# Nanobody substitutions against YciH

The target is the stress response translation initiation inhibitor YciH from Opitutae.

Target sequence: MGRVEIRREKAGRGGKTVTTLQAFATHLPQSQLERLCYDLKKHCACGGTRKERTIELQGDVRERAFAFLLQRGFAPVRSGG

Starting nanobody, numbered sequentially along the chain: QVQLQESGGGLVQPGGSLRLSCAASGRTLSSLNMSWFRQAPGKEREFVAVARSGGGPPFYADSVQGRFTVSRDDAKNTVYLQMNSLKPEDTAVYYCAIAELLSRGSALIYWGQGTQVTVSS

Modelled complex:
């Protein structure tokens, strides 16, 4: 566990809002990131995907993700707009 | 309803120390991770430290690593933040927080009311 950045972004030409989790601590293994992505999608009731060390969740679920990460003992940091 | 009460803030000179306390009521903290955040005027609230439940290791923001120590006394339902080698940039209102995950898609974050720490000559 450790630091993670939470950002709201616009995805693609269509301008869909996504919530991006990134800058995970470098020692967090890929298998844990995959598990986290699964759990986040279930908790936030949203779609999402993981590419390498970034998790992208559909919609603006920053508050739900923040609370989930805080409950799990991560150090969530809001960044960007 | 959970209530969190921070205490121990004050005015201190650079290089000084303070010990903050966060006492909880309405909920036993022993199974919960408890975090410290701070907010300086005109800035966003930022993570400081987390006291993990179940004997998990604490985690600290880079800016306080090596200077701050978080601890818990589950019998007193209280978490502490020992702040050493304080700098003017540590000046902020310090908040403790817990999060509870509820049924599908719901969560609550409980924040204390905050305690002011001012580091100045």
């Amino acid at each position: 566990m450790g630091r993670v950045e939470i950002r709201r972004e616009k995805a693609g030409r269509g301008g869909k809002t996504v919530t991006t989790l990134q800058a995970f601590a470098t020692h967090l293994p890929q298998s844990q990131l995959e598990r986290l992505c699964y759990d986040l999608k279930k908790h936030c009731a949203c779609g999402g995907t993981r590419k390498e060390r970034t998790i992208e969740l559909q919609g603006d679920v920053r508050e739900r993700a923040f609370a989930f990460l805080l409950q799990r003992g991560f150090a969530p940091v809001r960044s960007g707009g | 309803q959970v209530q969190l009460q921070e205490s121990g803030g004050g005015l201190v000179q650079p290089g000084g120390s303070l010990r903050l306390s966060c006492a909880a009521s309405g909920r036993t903290l022993s199974s919960l991770n408890m975090s410290w955040f701070r907010q300086a005027p005109g800035k966003e609230r930022e993570f400081v430290a987390v006291a993990r439940s179940g004997g998990g290791p604490p985690f600290y923001a880079d800016s306080v690593q090596g200077r701050f120590t978080v601890s818990r006394d589950d019998a007193k339902n209280t978490v502490y933040l020992q702040m050493n080698s304080l700098k003017p940039e540590d000046t902020a209102v310090y908040y403790c927080a817990i999060a509870e995950l509820l049924s599908r898609g719901s969560a609550l974050i409980y924040w204390g009311q905050g305690t002011q720490v001012t580091v100045s000559s």

The structures and binding effects described here, however plausible, are computed and not measured.

## R52→Q + G105→S + I109→A

Q: The nanobody's R52, in CDR2, touches target M1 and hydrogen-bonds to the G73 backbone. In CDR3, G105 grazes target H43 and R64, while I109 rests against F66, A67 and L70. What follows from changing all three?

A: Predicted binding is greatly reduced, and the starting design remains the parent for the next candidate. No reliable binding mode emerges. Glutamine's shorter reach and alanine's smaller nonpolar surface could both contribute.

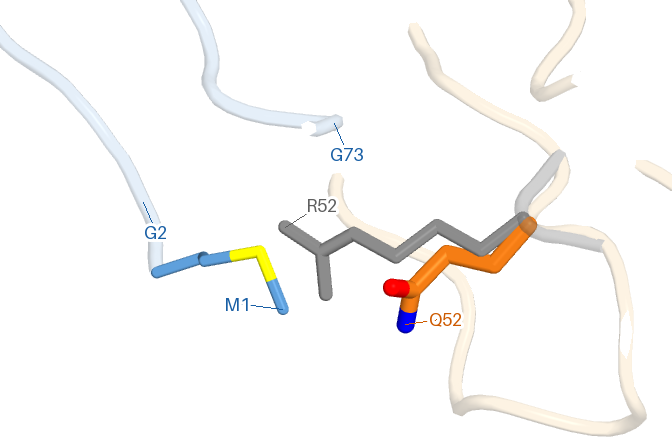
R52→Q beside target M1, G2 and G73, with the old side chain gray, the new one orange and target residues blue. Each close-up shows one of several predicted models, with close polar atoms joined by dashes; the text counts only contacts that most of the models share.

## A99→L + L101→P + S106→D

Q: In CDR3, A99 sits against target helix residues A67, L70 and Q71, L101 meets H43, F68 and Q71, and S106 brushes H43. How do leucine, proline and aspartate fare?

A: The combination is predicted to be severely damaging and is dropped. Its placement is uncertain, but leucine may crowd a spot that suits alanine, and proline may distort the loop.

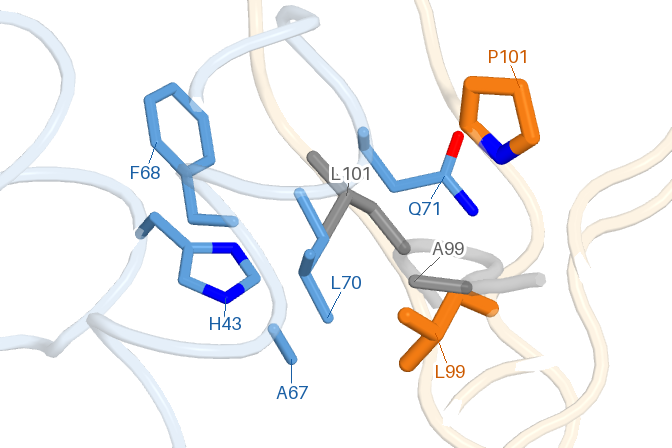
A99→L + L101→P with target H43, A67, F68, L70 and Q71.

## I109→V

Q: Binder I109 covers target F66, A67 and L70. Does it matter if the side chain is one carbon smaller?

A: Predicted binding is essentially unchanged, and the parent stays. Valine reaches the same residues, so either branched hydrophobic side chain seems to serve.

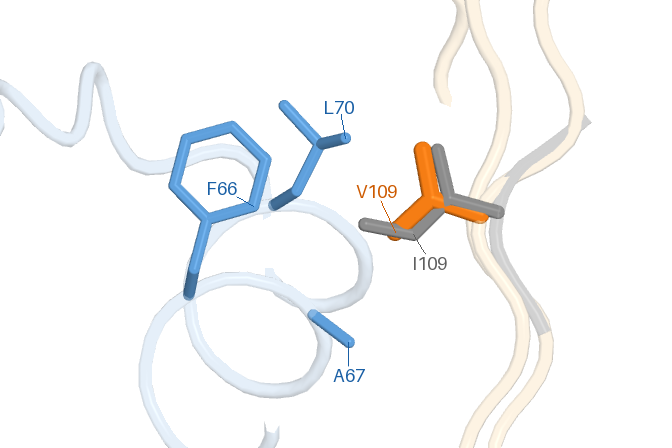
I109→V against target F66, A67 and L70.

## R104→P + A107→S + I109→V

Q: In CDR3, R104 has no lasting target contact and A107 lightly touches target H43 and A67. What happens when both change along with I109, on the F66, A67 and L70 patch?

A: Predicted binding is improved, making this candidate the parent. P104 skims target K42, H43 and A45, S107 skims R64 and A67, and V109 rests on F66 and A67. Valine alone was neutral, which points toward the other substitutions or the combination. Proline may steady the loop.

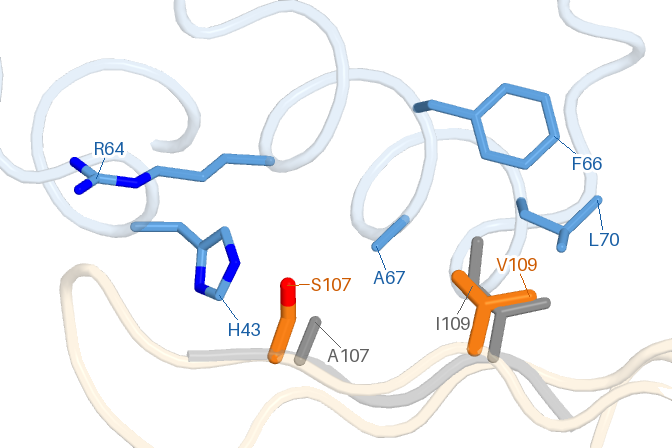
I109→V + A107→S near target H43, R64, F66, A67 and L70.

## L29→I

Q: L29, in CDR1, makes no consistent contact with the target. What does its isomer do?

A: The substitution is predicted to be tolerated, without benefit, and is not kept. I29 also stays off the target, probably leaving the interface undisturbed.

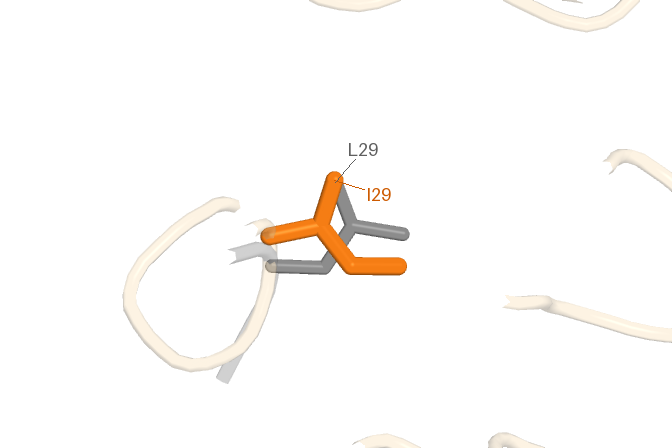
L29→I, with no target residue close enough to draw.

## N33→L

Q: N33, in CDR1, hydrogen-bonds to the backbone of target Q71 and lies against G73. How does a nonpolar residue of similar size compare?

A: Predicted binding is sharply reduced, so N33 stays. No convincing complex is modelled. Leucine's side chain cannot hydrogen-bond, which may leave the target backbone at the helix end without a partner.

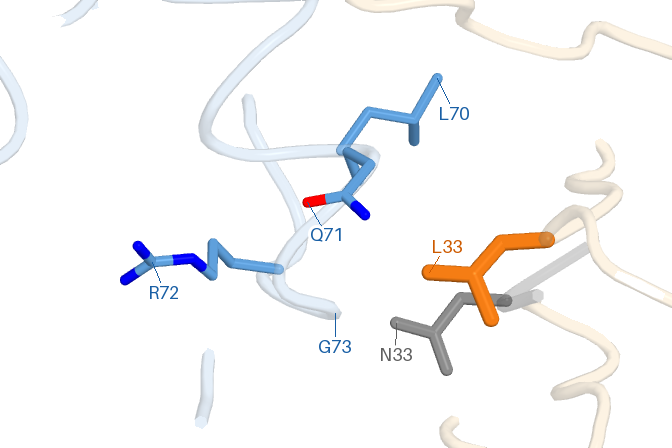
N33→L beside target L70, Q71, R72 and G73.

## P104→W

Q: Binder P104 only grazes target K42, H43 and A45. What does a large aromatic side chain do here?

A: It is predicted to be very damaging, and the parent keeps proline. The candidate has no dependable placement. Tryptophan may be too bulky, or the loop may miss proline's constraint.

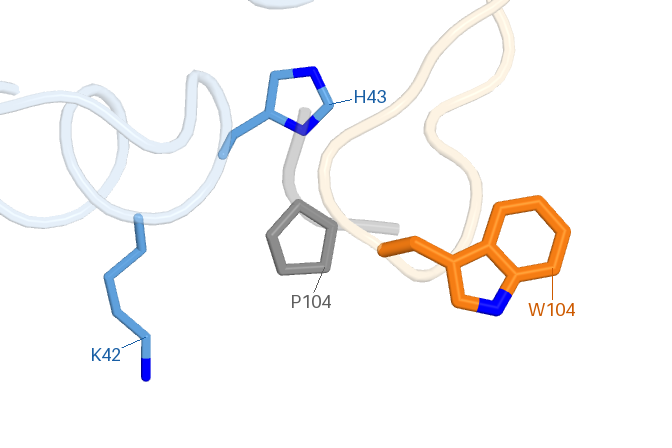
P104→W near target K42 and H43.

## L108→K

Q: L108, in CDR3, has no steady contact with the target. What is the effect of a positive charge there?

A: Lysine is predicted to be advantageous and is carried forward. K108 makes no steady contact either, so direct interactions do not explain the gain. It may suit an exposed position better than leucine.

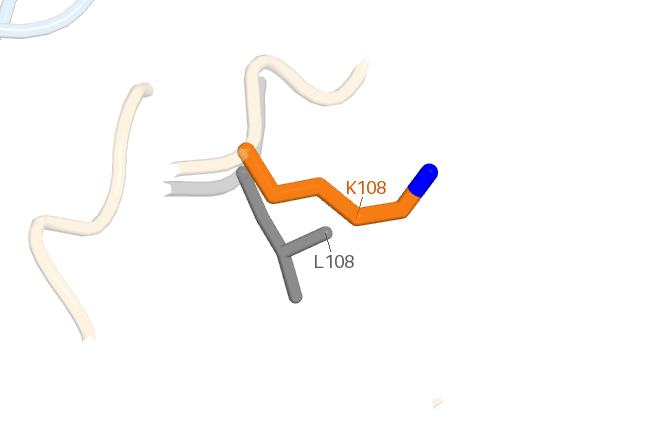
L108→K, with no target residue within drawing range.

## G105→F

Q: In the current parent, G105 forms a backbone-to-backbone hydrogen bond with target H43. What if it acquires a ring?

A: Predicted binding is much reduced, and glycine stays. F105 leans on target K42 and binder S107 gains a hydrogen bond to H43, but the backbone bond disappears. Binder A99 also loses target A67, and L101 loses H43. The ring apparently shifts the loop, costing more than it adds.

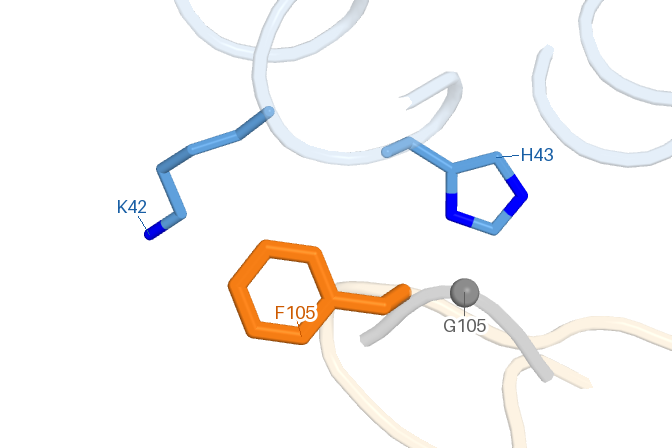
G105→F beside target K42 and H43.

## L101→S + P104→D + S106→G

Q: Binder L101 lies against target H43, F68 and Q71, P104 brushes K42, H43 and A45, and S106 brushes H43. What comes of replacing them together?

A: The candidate is set aside, as predicted binding is greatly reduced. With no trustworthy arrangement to inspect, lost leucine packing and a floppier loop are both possible causes.

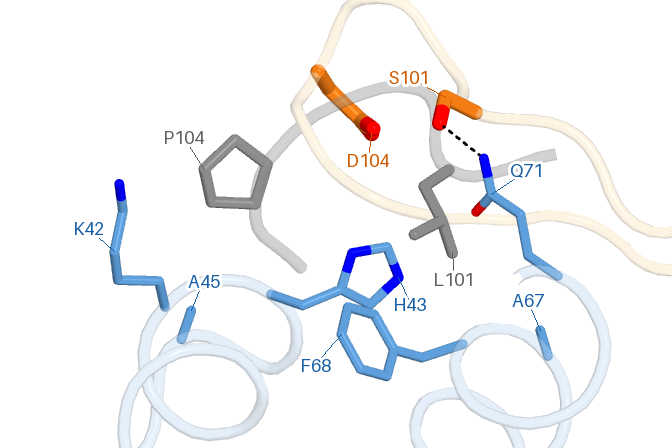
L101→S + P104→D near target K42, H43, A45, A67, F68 and Q71.

## F59→L + A99→L + V109→E

Q: F59, in CDR2, touches target G2 and A75. Binder A99 meets A67, L70 and Q71, and V109 meets F66, A67 and L70. How does this trio of substitutions perform?

A: It is predicted to be highly damaging, so the parent stands. No clear binding mode results. Burying glutamate against a hydrophobic patch is probably costly, though either leucine could share the blame.

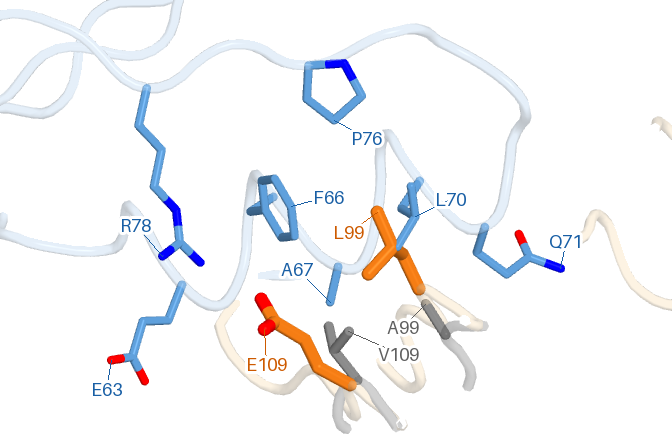
A99→L + V109→E near target F66, A67, L70 and Q71.

## S31→T + L32→Y + S53→K

Q: S31 and L32 in CDR1 and S53 in CDR2 all lack steady target contacts. Does changing them matter?

A: Predicted binding is improved, and all three pass into the new parent. None of the new residues steadily touches the target, but neighboring binder R52 gains a hydrogen bond to the target M1 backbone. The group may help position the loops, though no single substitution can be credited.

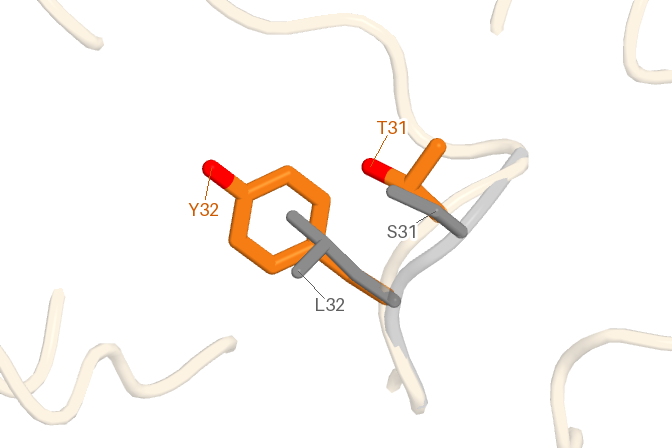
S31→T + L32→Y, with no target residue near enough to show.

## V109→I

Q: Binder V109 sits on target F66, A67 and L70. What does restoring isoleucine do in this parent?

A: It leaves predicted binding about the same, and valine is retained. The contacts match, again suggesting that the two are interchangeable here.

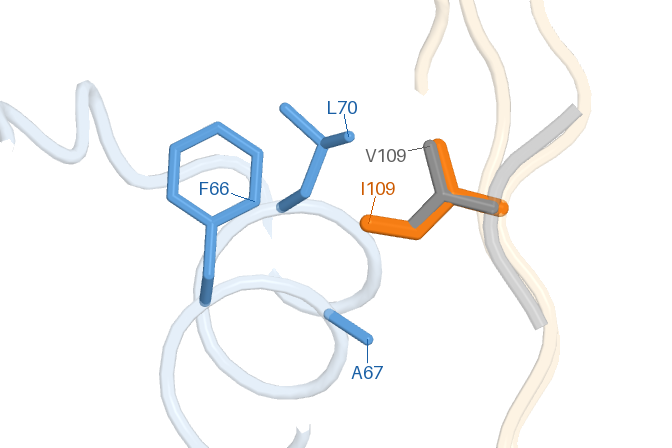
V109→I against target F66, A67 and L70.

## N33→D + L101→Q + S107→D

Q: Binder N33 bonds to the target Q71 backbone and touches G73, L101 contacts H43, F68 and Q71, and S107 grazes R64 and A67. What do two acids and an amide do?

A: They are predicted to be strongly damaging and are discarded. The complex cannot be modelled with confidence. Aspartate lacks asparagine's hydrogen-bond donor and glutamine is more polar than leucine, but the effects cannot be separated.

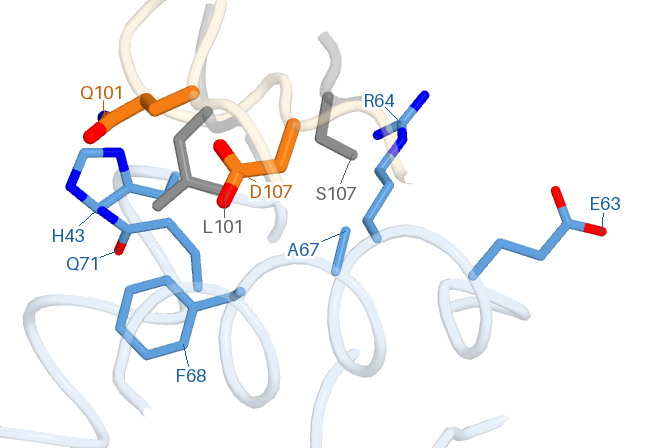
L101→Q + S107→D near target H43, R64, A67, F68 and Q71.

## F59→Y + A97→M + V109→I

Q: Binder F59 contacts target G2 and A75, A97 at the base of CDR3 just reaches L70, and V109 covers F66, A67 and L70. What if each grows?

A: Predicted binding is heavily reduced, and the parent is kept. Y59 retains G2 and A75, M97 presses on L70, and I109 touches F66 and A67 but not L70. Binder L101 gains target A67, while A99 loses Q71 and framework W111 loses F66. Since isoleucine alone was neutral, crowding by methionine is a plausible cause, although tyrosine may contribute.

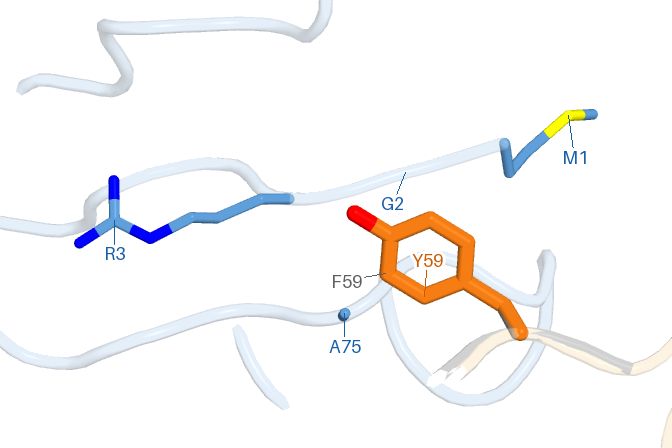
F59→Y beside target M1, G2, R3 and A75.

## A99→I + L101→Q + V109→I

Q: Binder A99, L101 and V109 together cover target H43, F66, A67, F68, L70 and Q71. How does this surface respond to all three changing?

A: The result is predicted to be very damaging and is not adopted. No credible placement is found. Isoleucine at 109 was tolerated alone, so bulk at 99 or polarity at 101 is the likelier problem.

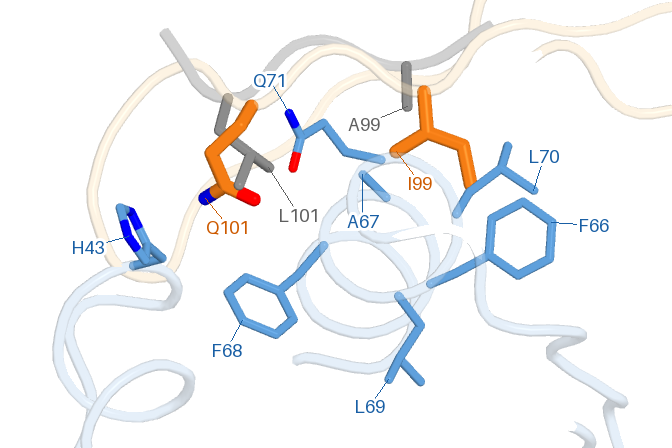
A99→I + L101→Q near target H43, F66, A67, F68, L70 and Q71.

## K53→R

Q: K53, in CDR2, has no persistent target contact. Does the kind of positive side chain matter?

A: Predicted binding is practically unchanged, and lysine stays. R53 keeps the charge and likewise makes no steady contact, which probably explains the similarity.

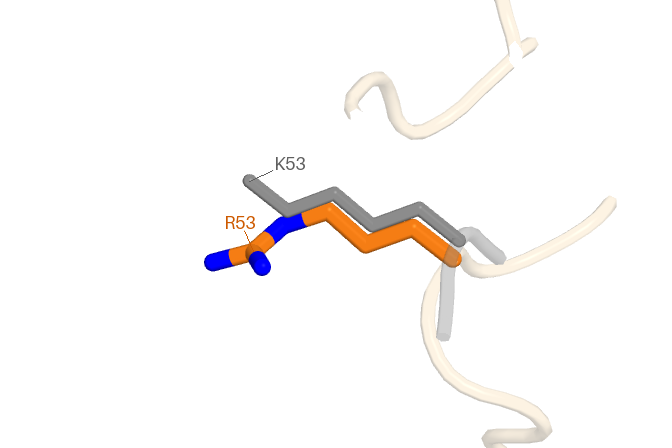
K53→R, with no target residue close enough to appear.

## The resulting design

The best design carries S31→T + L32→Y + S53→K + R104→P + A107→S + L108→K + I109→V. Its predicted binding is greatly improved over the start, with moderate confidence in the modelled interface.

Final sequence: QVQLQESGGGLVQPGGSLRLSCAASGRTLSTYNMSWFRQAPGKEREFVAVARKGGGPPFYADSVQGRFTVSRDDAKNTVYLQMNSLKPEDTAVYYCAIAELLSPGSSKVYWGQGTQVTVSS

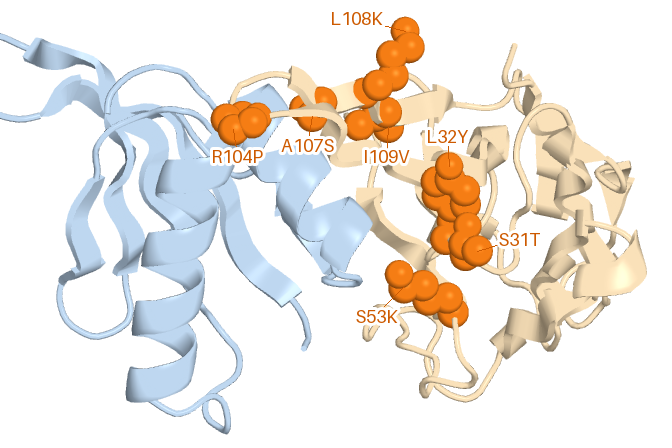
The final complex, with the target pale blue, the binder pale orange and side chains that differ from the start as orange spheres.

## What this target wants

The predictions favor hydrophobic coverage of the target helix from F66 to Q71: a small binder A99, leucine at 101, and valine or isoleucine at 109, supported by framework F37 and W111. Binder F47 and F59 add aromatic packing on target A75. Around this core, the models favor hydrogen bonds to the target backbone, from N33 to Q71, R52 to M1 and G73, and G105 to H43.

The predicted gains come from candidates that preserve this core and alter nearby loop positions with little or no direct contact. The predictions argue against leucine at 33 and large rings at 104 or 105. They also disfavor bulk at 97 or 99, proline or polar residues at 101, and alanine or glutamate at 109, though these were tried only in combinations.